# Reading a minibinder's interface with the ribonuclease P protein

The surface this binder covers, on the ribonuclease P protein component from Bacteroidales, spans a helix, the face of a neighbouring sheet and the loops around them. The minibinder has 67 residues, arranged as two helices joined by a loop.

Target sequence: MSITYPATLHKEERICSHKLIDAIFAGNKSRSMSAFPLRVVYMPLEEPEAGDDTHGDEDDRQPKRLLPKAKMLISVPKKHFKRAVKRNRVKRQVREAYRKNKSLIADKAVALAFIWTDGQLYDSKVVEDRVVNLLTRVREKLERGLADKPHNHG

Starting binder: SREMVEDMIDEALEDIFDLLADTLDAADELGYADDEEVFNKVMSKASDIYKTVKSIFEDLFAEVDAQ

The predicted pose of the binder on its target:
């Protein structure tokens, strides 16, 4: 058991959605990739507090020691499911898949916005496979961007 | 209350993000899912809409606080 990240979404993670959405829209450099029925829009975040854990009370929240640098939200558009129960079920599936696999991306400062793109429900295993696919590809893009950044040749 | 105002902003921002998702879905149905130019155009317009809506809510909140 090497995973130390919390298994639940806290209010702080929900509040960070404001900053996440702002980063995605204000940055103008968001990118996208798909693994049907999911798409991810992602934007590298700056690490303004990299290396400092907000020296205040390092022990007062404990989440700071476990706080992932990657942050996510999930959108399930109403046009795909008219009933909120189905939308919330899909959101839960994606959040759970992310929570179980966030170690794939947690060390990267990135905003991740998952978008559901189909009107059908899928087994949680299918959803998890798609989340893992996208996280792996996003990680590779971020690492390649750091290693190869001199020219605009893609 | 300030918490209620933040919740209203959060709901509005989620709706804008859902509109972005709908627009990207429409582009995919038209065959532009992998078209970076189309994606960039959609994101640019979405960014303009987002900033405008955010500004409107911030102005309304400033008026409420001033009263």
């Amino acid at each position: 058991m090497s995973i130390t990240y919390p298994a639940t979404l806290h209010k702080e993670e929900r509040i960070c959605s404001h900053k996440l959405i702002d980063a995605i829209f204000a940055g103008n450099k968001s990118r996208s990739m798909s693994a049907f029925p999911l798409r991810v829009v992602y934007m590298p975040l700056e690490e303004p507090e990299a290396g400092d854990d907000t020296h205040g009370d390092e022990d007062d929240r404990q989440p700071k020691r476990l706080l992932p640098k990657a942050k996510m939200l999930i959108s399930v558009p109403k046009k795909h499911f008219k009933r909120a129960v189905k939308r919330n079920r899909v959101k839960r599936q994606v959040r759970e898949a992310y929570r179980k696999n966030k170690s794939l991306i947690a060390d990267k400062a990135v905003a991740l916005a998952f978008i559901w793109t189909d009107g059908q429900l899928y087994d949680s295993k299918v959803v998890e496979d798609r989340v893992v696919n996208l996280l792996t590809r996003v990680r590779e893009k971020l690492e390649r961007g750091l290693a190869d950044k001199p020219h605009n040749h893609g | 209350s300030r918490e209620m105002v933040e919740d209203m902003i959060d709901e509005a921002l989620e709706d804008i993000f859902d509109l972005l998702a709908d627009t990207l879905d429409a582009a995919d149905e038209l065959g532009y899912a992998d078209d970076e130019e189309v994606f960039n155009k959609v994101m640019s317009k979405a960014s303009d809409i987002y900033k405008t809506v955010k500004s409107i809510f911030e102005d309304l909140f400033a008026e409420v606080d001033a009263q």

All structures and binding outcomes here are computed predictions, not measurements. Each mutant is made from, and compared with, the best design so far. Target residues are always called such, and all others are the binder's.

## The two helices and their connecting loop

Q: D7 grazes target R14, D22 rests against target K79, and M43 lies on target I24 and F25. How would you characterise the impact of D7W+D22Q+M43E on the bound state?

A: The bound state is predicted to be destabilised, and the binder cannot be placed reliably. Pressing a charged glutamate against hydrophobic side chains is a plausible cause, though the other changes may contribute.

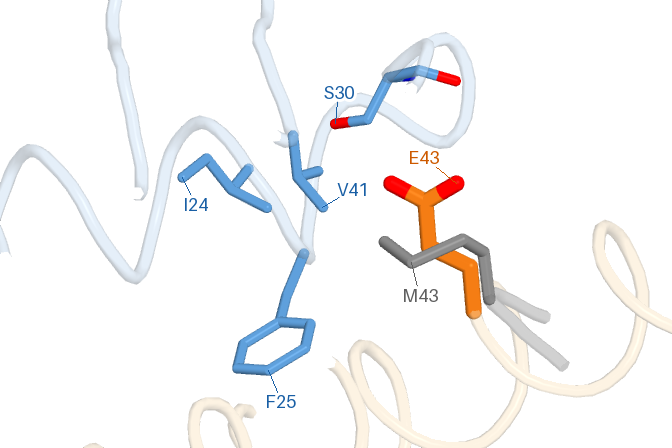
M43E, overlaid on the earlier pose near target I24, F25, S30 and V41, with the old side chain gray, the new one orange and target residues blue. Dashes in these pictures mark polar contacts in a single prediction; the text goes by what most predictions agree on, which may be fewer bonds.

Q: In helix 1, E14 has no steady partner, L24 meets target R39, and D25 touches target T117, pairs with target K79 and hydrogen-bonds to target H80. Would E14K+L24F+D25Y bind more weakly or more strongly?

A: More weakly, the prediction says, with no trustworthy bound arrangement. Removing two acids near a basic loop may hurt, as may crowding from two new rings.

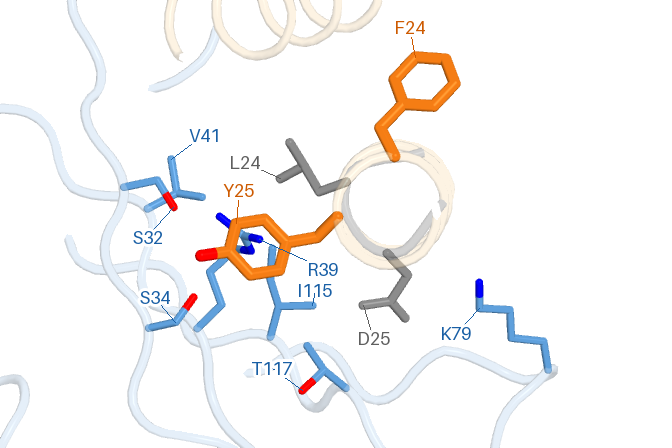
D25Y and L24F, overlaid on the earlier pose near target R39, K79, I115 and T117.

Q: D22, in helix 1, leans on target K79. Is it true that D22P would leave binding unaffected?

A: No, predicted binding drops, and the binder's position becomes uncertain. Proline lacks the backbone hydrogen needed for helical hydrogen bonding, so it probably distorts helix 1.

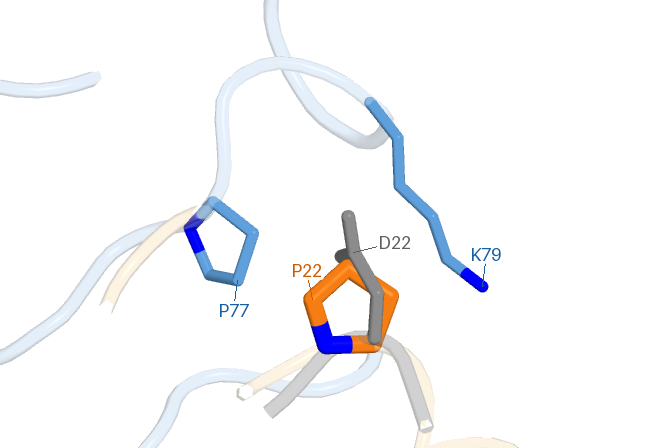
D22P beside target P77 and K79.

Q: A33, in the loop, brushes target R39, while F39, in helix 2, lies against target S30, R31, S32 and V41. What does A33Y+F39Y do to the bound state?

A: The modelled bound state is destabilised, and no dependable placement emerges. Either tyrosine might be too large or too polar for its spot on the sheet.

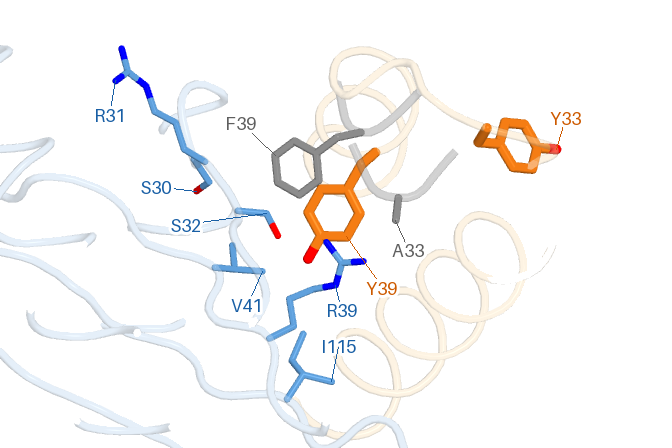
F39Y and A33Y, overlaid on the earlier pose near target S30, R31, S32, R39 and V41.

## Along the target's helix and nearby loops

Q: E11, in helix 1, has no lasting contact, and M43, in helix 2, sits on target I24 and F25. Would E11D+M43F bind more weakly or more strongly?

A: Far more strongly, by prediction, and both changes are carried forward. F43 keeps methionine's partners and adds target S30, while D11 forms a salt bridge with target K78. Nearby, D18 pairs with target K79 as D25 switches to target R39. A rigid ring plausibly fills the hydrophobic patch better, although neither change is tested alone.

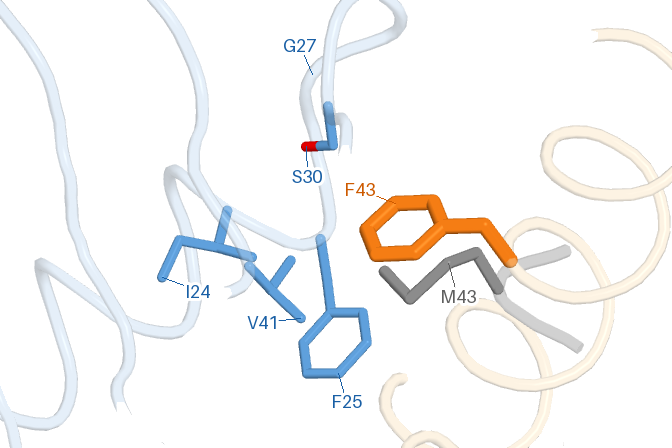
M43F among target I24, F25, S30 and V41.

Q: I9 just reaches target H18, D25 pairs with target R39, and A46 skims target F25. Is it true that I9Y+D25R+A46V would leave binding unaffected?

A: No, predicted binding rises, making this the best design so far. Y9 settles against target H18, R25 against target T117 and V46 against target F25, while D15 replaces D11 as a partner of target K78. The larger side chains may together cover enough surface to outweigh D25's lost salt bridge.

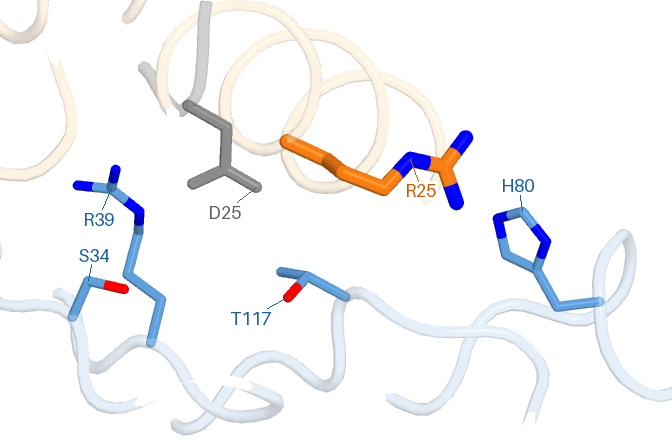
D25R with target S34, R39, H80 and T117.

Q: Y9 contacts target H18 and R25 contacts target T117. Y50, in helix 2, covers target I21 and F25 and hydrogen-bonds to target D22. How does Y9S+R25H+Y50H affect the bound state?

A: It is greatly destabilised in the prediction. S9 has no steady partner, and H25 lies against target H80. H50 retains target D22 and F25 but loses target I21. Shrinking both tyrosines probably costs packing along the target's helix.

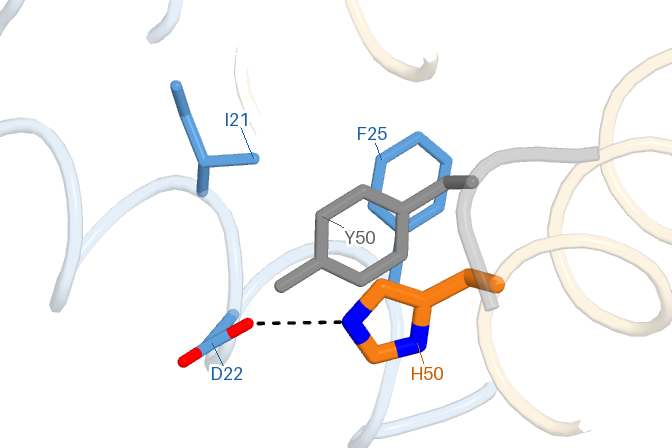
Y50H facing target I21, D22 and F25.

## The contact face and flanks of helix 1

Q: D11 now lacks a regular partner, and R25 rests on target T117. Would D11E+R25S bind more weakly or more strongly?

A: Probably neither: predicted binding is roughly equal, and the changes are not kept. E11 also lacks a partner, while S25 hydrogen-bonds to target H80. The binder shifts, losing contacts with target R14 and gaining others with target H18 and D22, which may balance out.

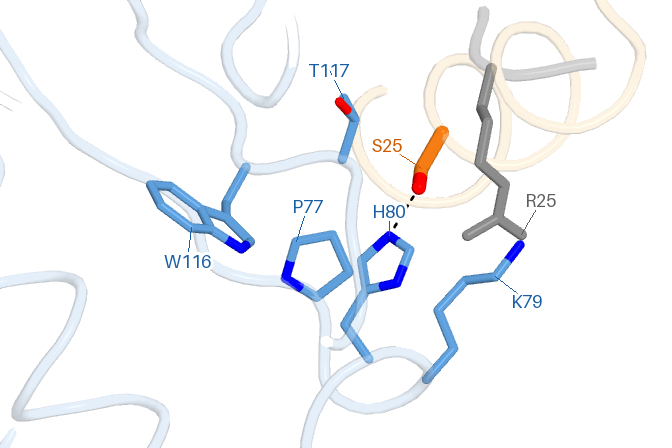
R25S near target P77, K79, H80 and T117.

Q: E14 now forms a salt bridge with target K78. Is it true that E14L would leave binding unaffected?

A: No, computed binding drops sharply. L14 makes no lasting contact, and D15 also loses its bridge to target K78. This single change suggests that a negative charge here helps hold helix 1 against the basic loop.

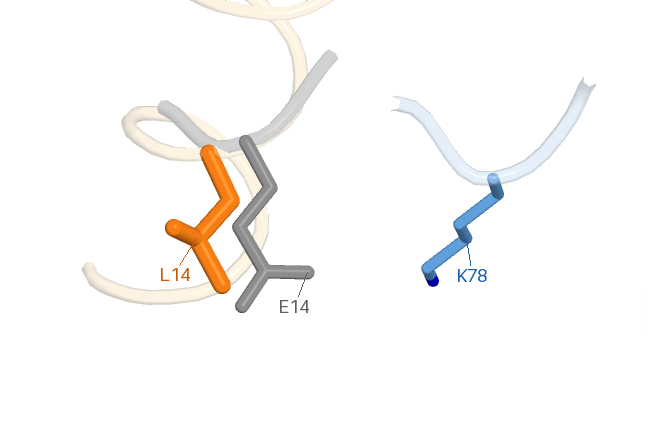
E14L and target K78.

Q: A21 lightly touches target P77, I115, W116 and T117. How would you describe the effect of A21I on the bound state?

A: The bound state is expected to be destabilised. I21 presses on target R39, I115 and T117, but F17 loses target L73 and S75. The branched side chain may wedge the helix away from the sheet, gaining contacts at a neighbour's expense.

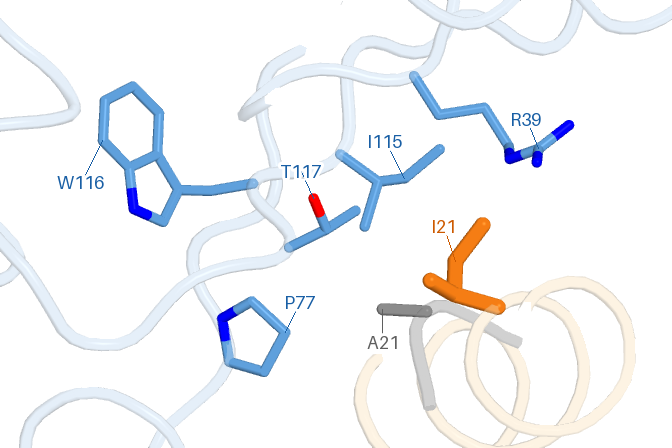
A21I among target R39, P77, I115, W116 and T117.

Q: F17 nestles among target I21, F25, L73, S75 and A113. Would F17H bind more weakly or more strongly?

A: Much more weakly, by prediction, and the mutant has no reliable placement. Histidine is smaller and more polar, so it likely suits this mostly hydrophobic pocket poorly.

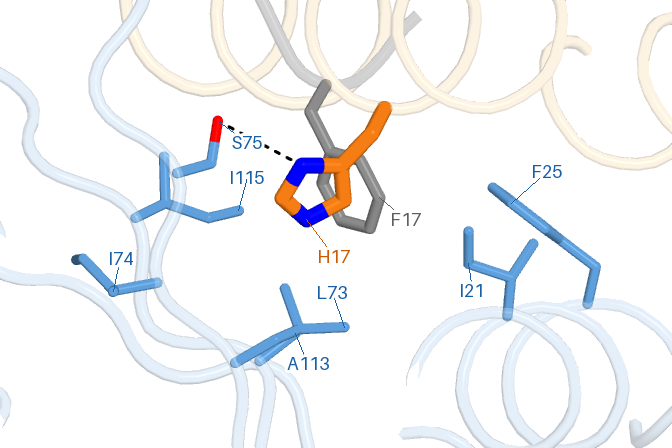
F17H surrounded by target I21, F25, L73, S75, A113 and I115.

Q: A27, late in helix 1, has no steady contact with the target. Is it true that A27M would leave binding unaffected?

A: No, predicted binding rises, and the change is kept. M27 only grazes target R39, which hardly explains the gain. The effect may be indirect, since D34 gains a hydrogen bond to the backbone of target S34 and Y50 reaches target A26.

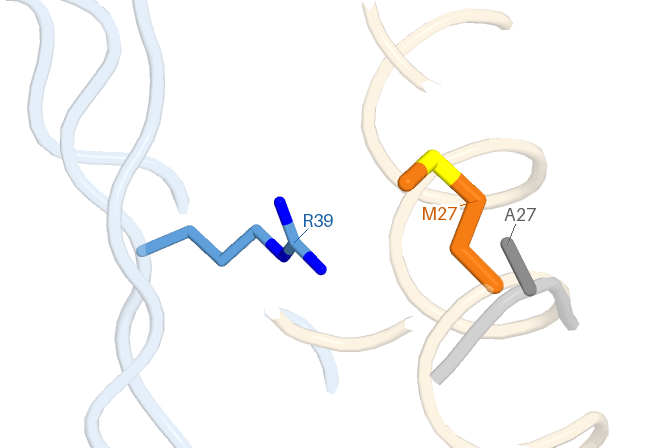
A27M beside target R39.

## Helix 2 and the polar rim

Q: F39 lies on target R31, S32 and V41. Y50 spans target I21, F25 and A26 and hydrogen-bonds to target D22, while K51 meets target A26. What is the impact of F39Y+Y50W+K51Q on the bound state?

A: The computed bound state is destabilised. Y39 keeps its partners and adds a hydrogen bond to target S30, but W50 retains only target F25, which Q51 merely brushes. Losing Y50's combination of ring and hydroxyl is one plausible cause.

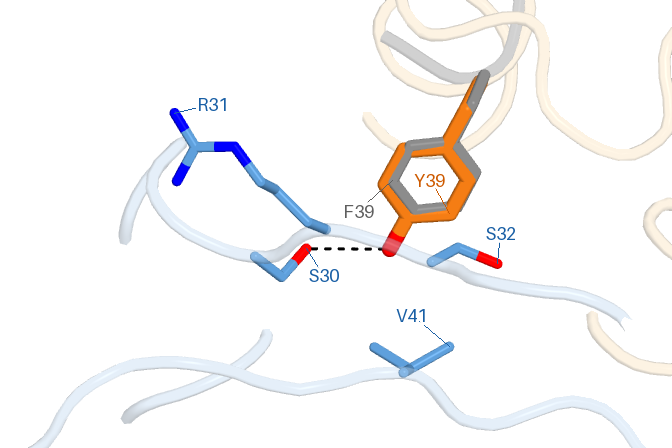
F39Y against target S30, R31, S32 and V41.

Q: E6 and D7 form salt bridges with target R14. R25 now touches target F36, hydrogen-bonds to the backbone of target T117 and pairs with target D118. Would E6Y+D7W+R25Q bind more weakly or more strongly?

A: Weaker binding is predicted. Y6 meets target H18, W7 has no steady partner, and Q25 hydrogen-bonds to target H80. These contacts apparently fail to repay the lost charge pairs.

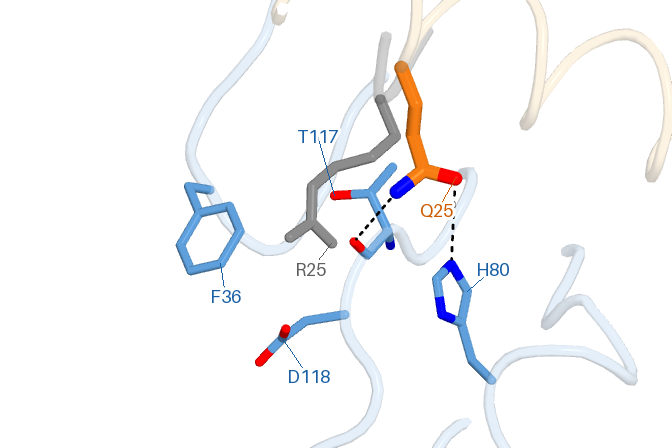
R25Q with target F36, H80, T117 and D118.

Q: D18 rests against target P77, and Y32, in the loop, skims target R39. Is it true that D18M+Y32E would leave binding unaffected?

A: No, modelled binding drops. M18 still meets target P77, E32 has no lasting contact, and R25 loses target F36 and D118. Removing an acid near the basic loop may matter, but so may losing the tyrosine.

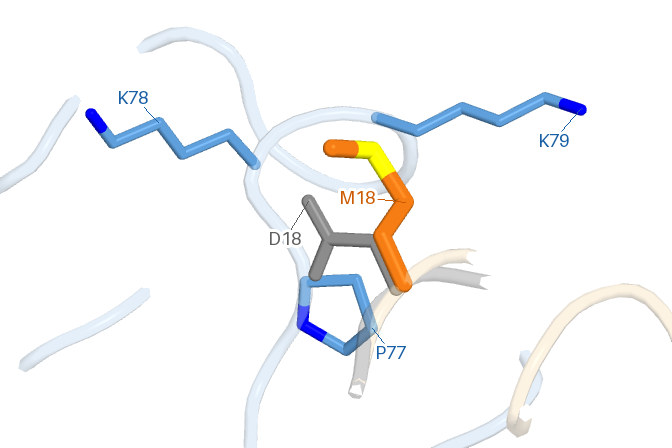
D18M beside target P77, K78 and K79.

Q: D18, in helix 1, has target P77 as its partner. How would you characterise the impact of D18E on the bound state?

A: It is essentially unaltered in the prediction, so D18 stays. E18 touches target P77 and K78 and hydrogen-bonds to the backbone of target K78 and K79. The charge is preserved, and the cost of ordering a longer side chain may offset the added bonds.

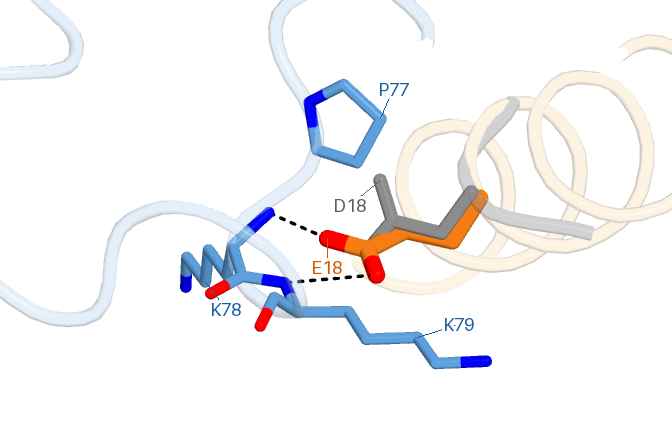
D18E beside target P77, K78 and K79.

Q: R25 engages target F36, T117 and D118, while F43 covers target I24, F25, S30 and V41. Would R25Y+F43N bind more weakly or more strongly?

A: Far more weakly, according to the prediction. Y25 finds no steady partner, N43 only brushes target I24, F25, N28 and S30, and E14 loses its bridge to target K78. A small polar residue probably leaves the hydrophobic patch underfilled, though R25Y may share the blame.

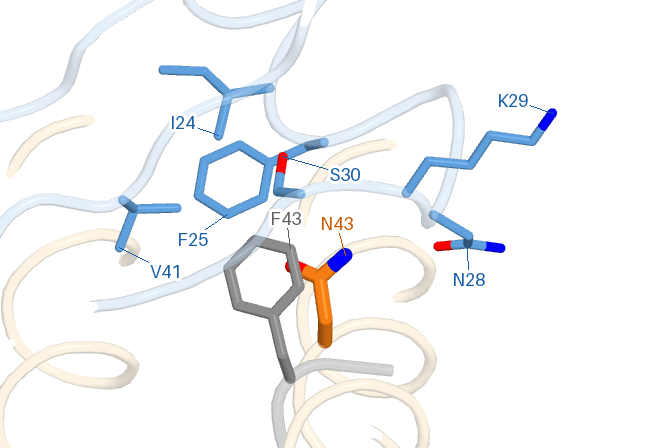
F43N near target I24, F25, N28, S30 and V41.

## The whole interface

The best design overall carries I9Y+E11D+D25R+A27M+M43F+A46V and is predicted to bind far better than the start.

Final binder: SREMVEDMYDDALEDIFDLLADTLRAMDELGYADDEEVFNKVFSKVSDIYKTVKSIFEDLFAEVDAQ

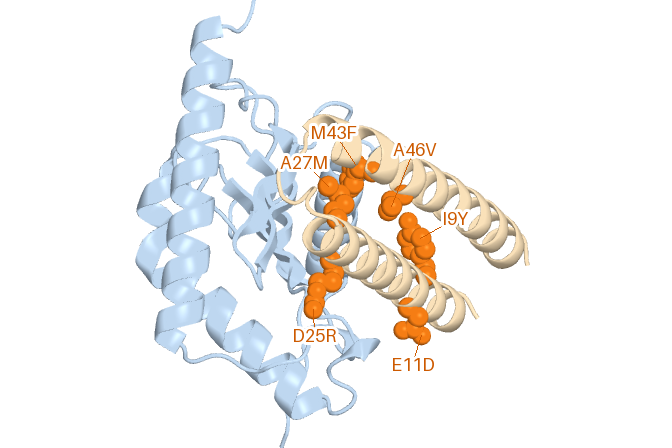
The final complex, with the target pale blue, the binder pale orange and side chains that differ from the start as orange spheres.

The predictions favour a hydrophobic centre over target I21, I24, F25, V41, L73 and I115. Single changes support phenylalanine at binder position 17 and a small residue at 21. Phenylalanine at 43, valine at 46 and tyrosines at 9 and 50 also appear favoured, though that evidence comes from combined changes.

Around this centre, the predictions favour acids facing basic residues, most clearly E14 at target K78 and more tentatively E6 and D7 at target R14. Position 18 accepts either acid, and methionine helps at 27 despite little direct contact. Arginine fits at 25, although a mutant with serine there fares about as well.

The predictions argue against proline within helix 1, polar replacements at 17 or 43, a bulky branched residue at 21, and removal of the charge at 14.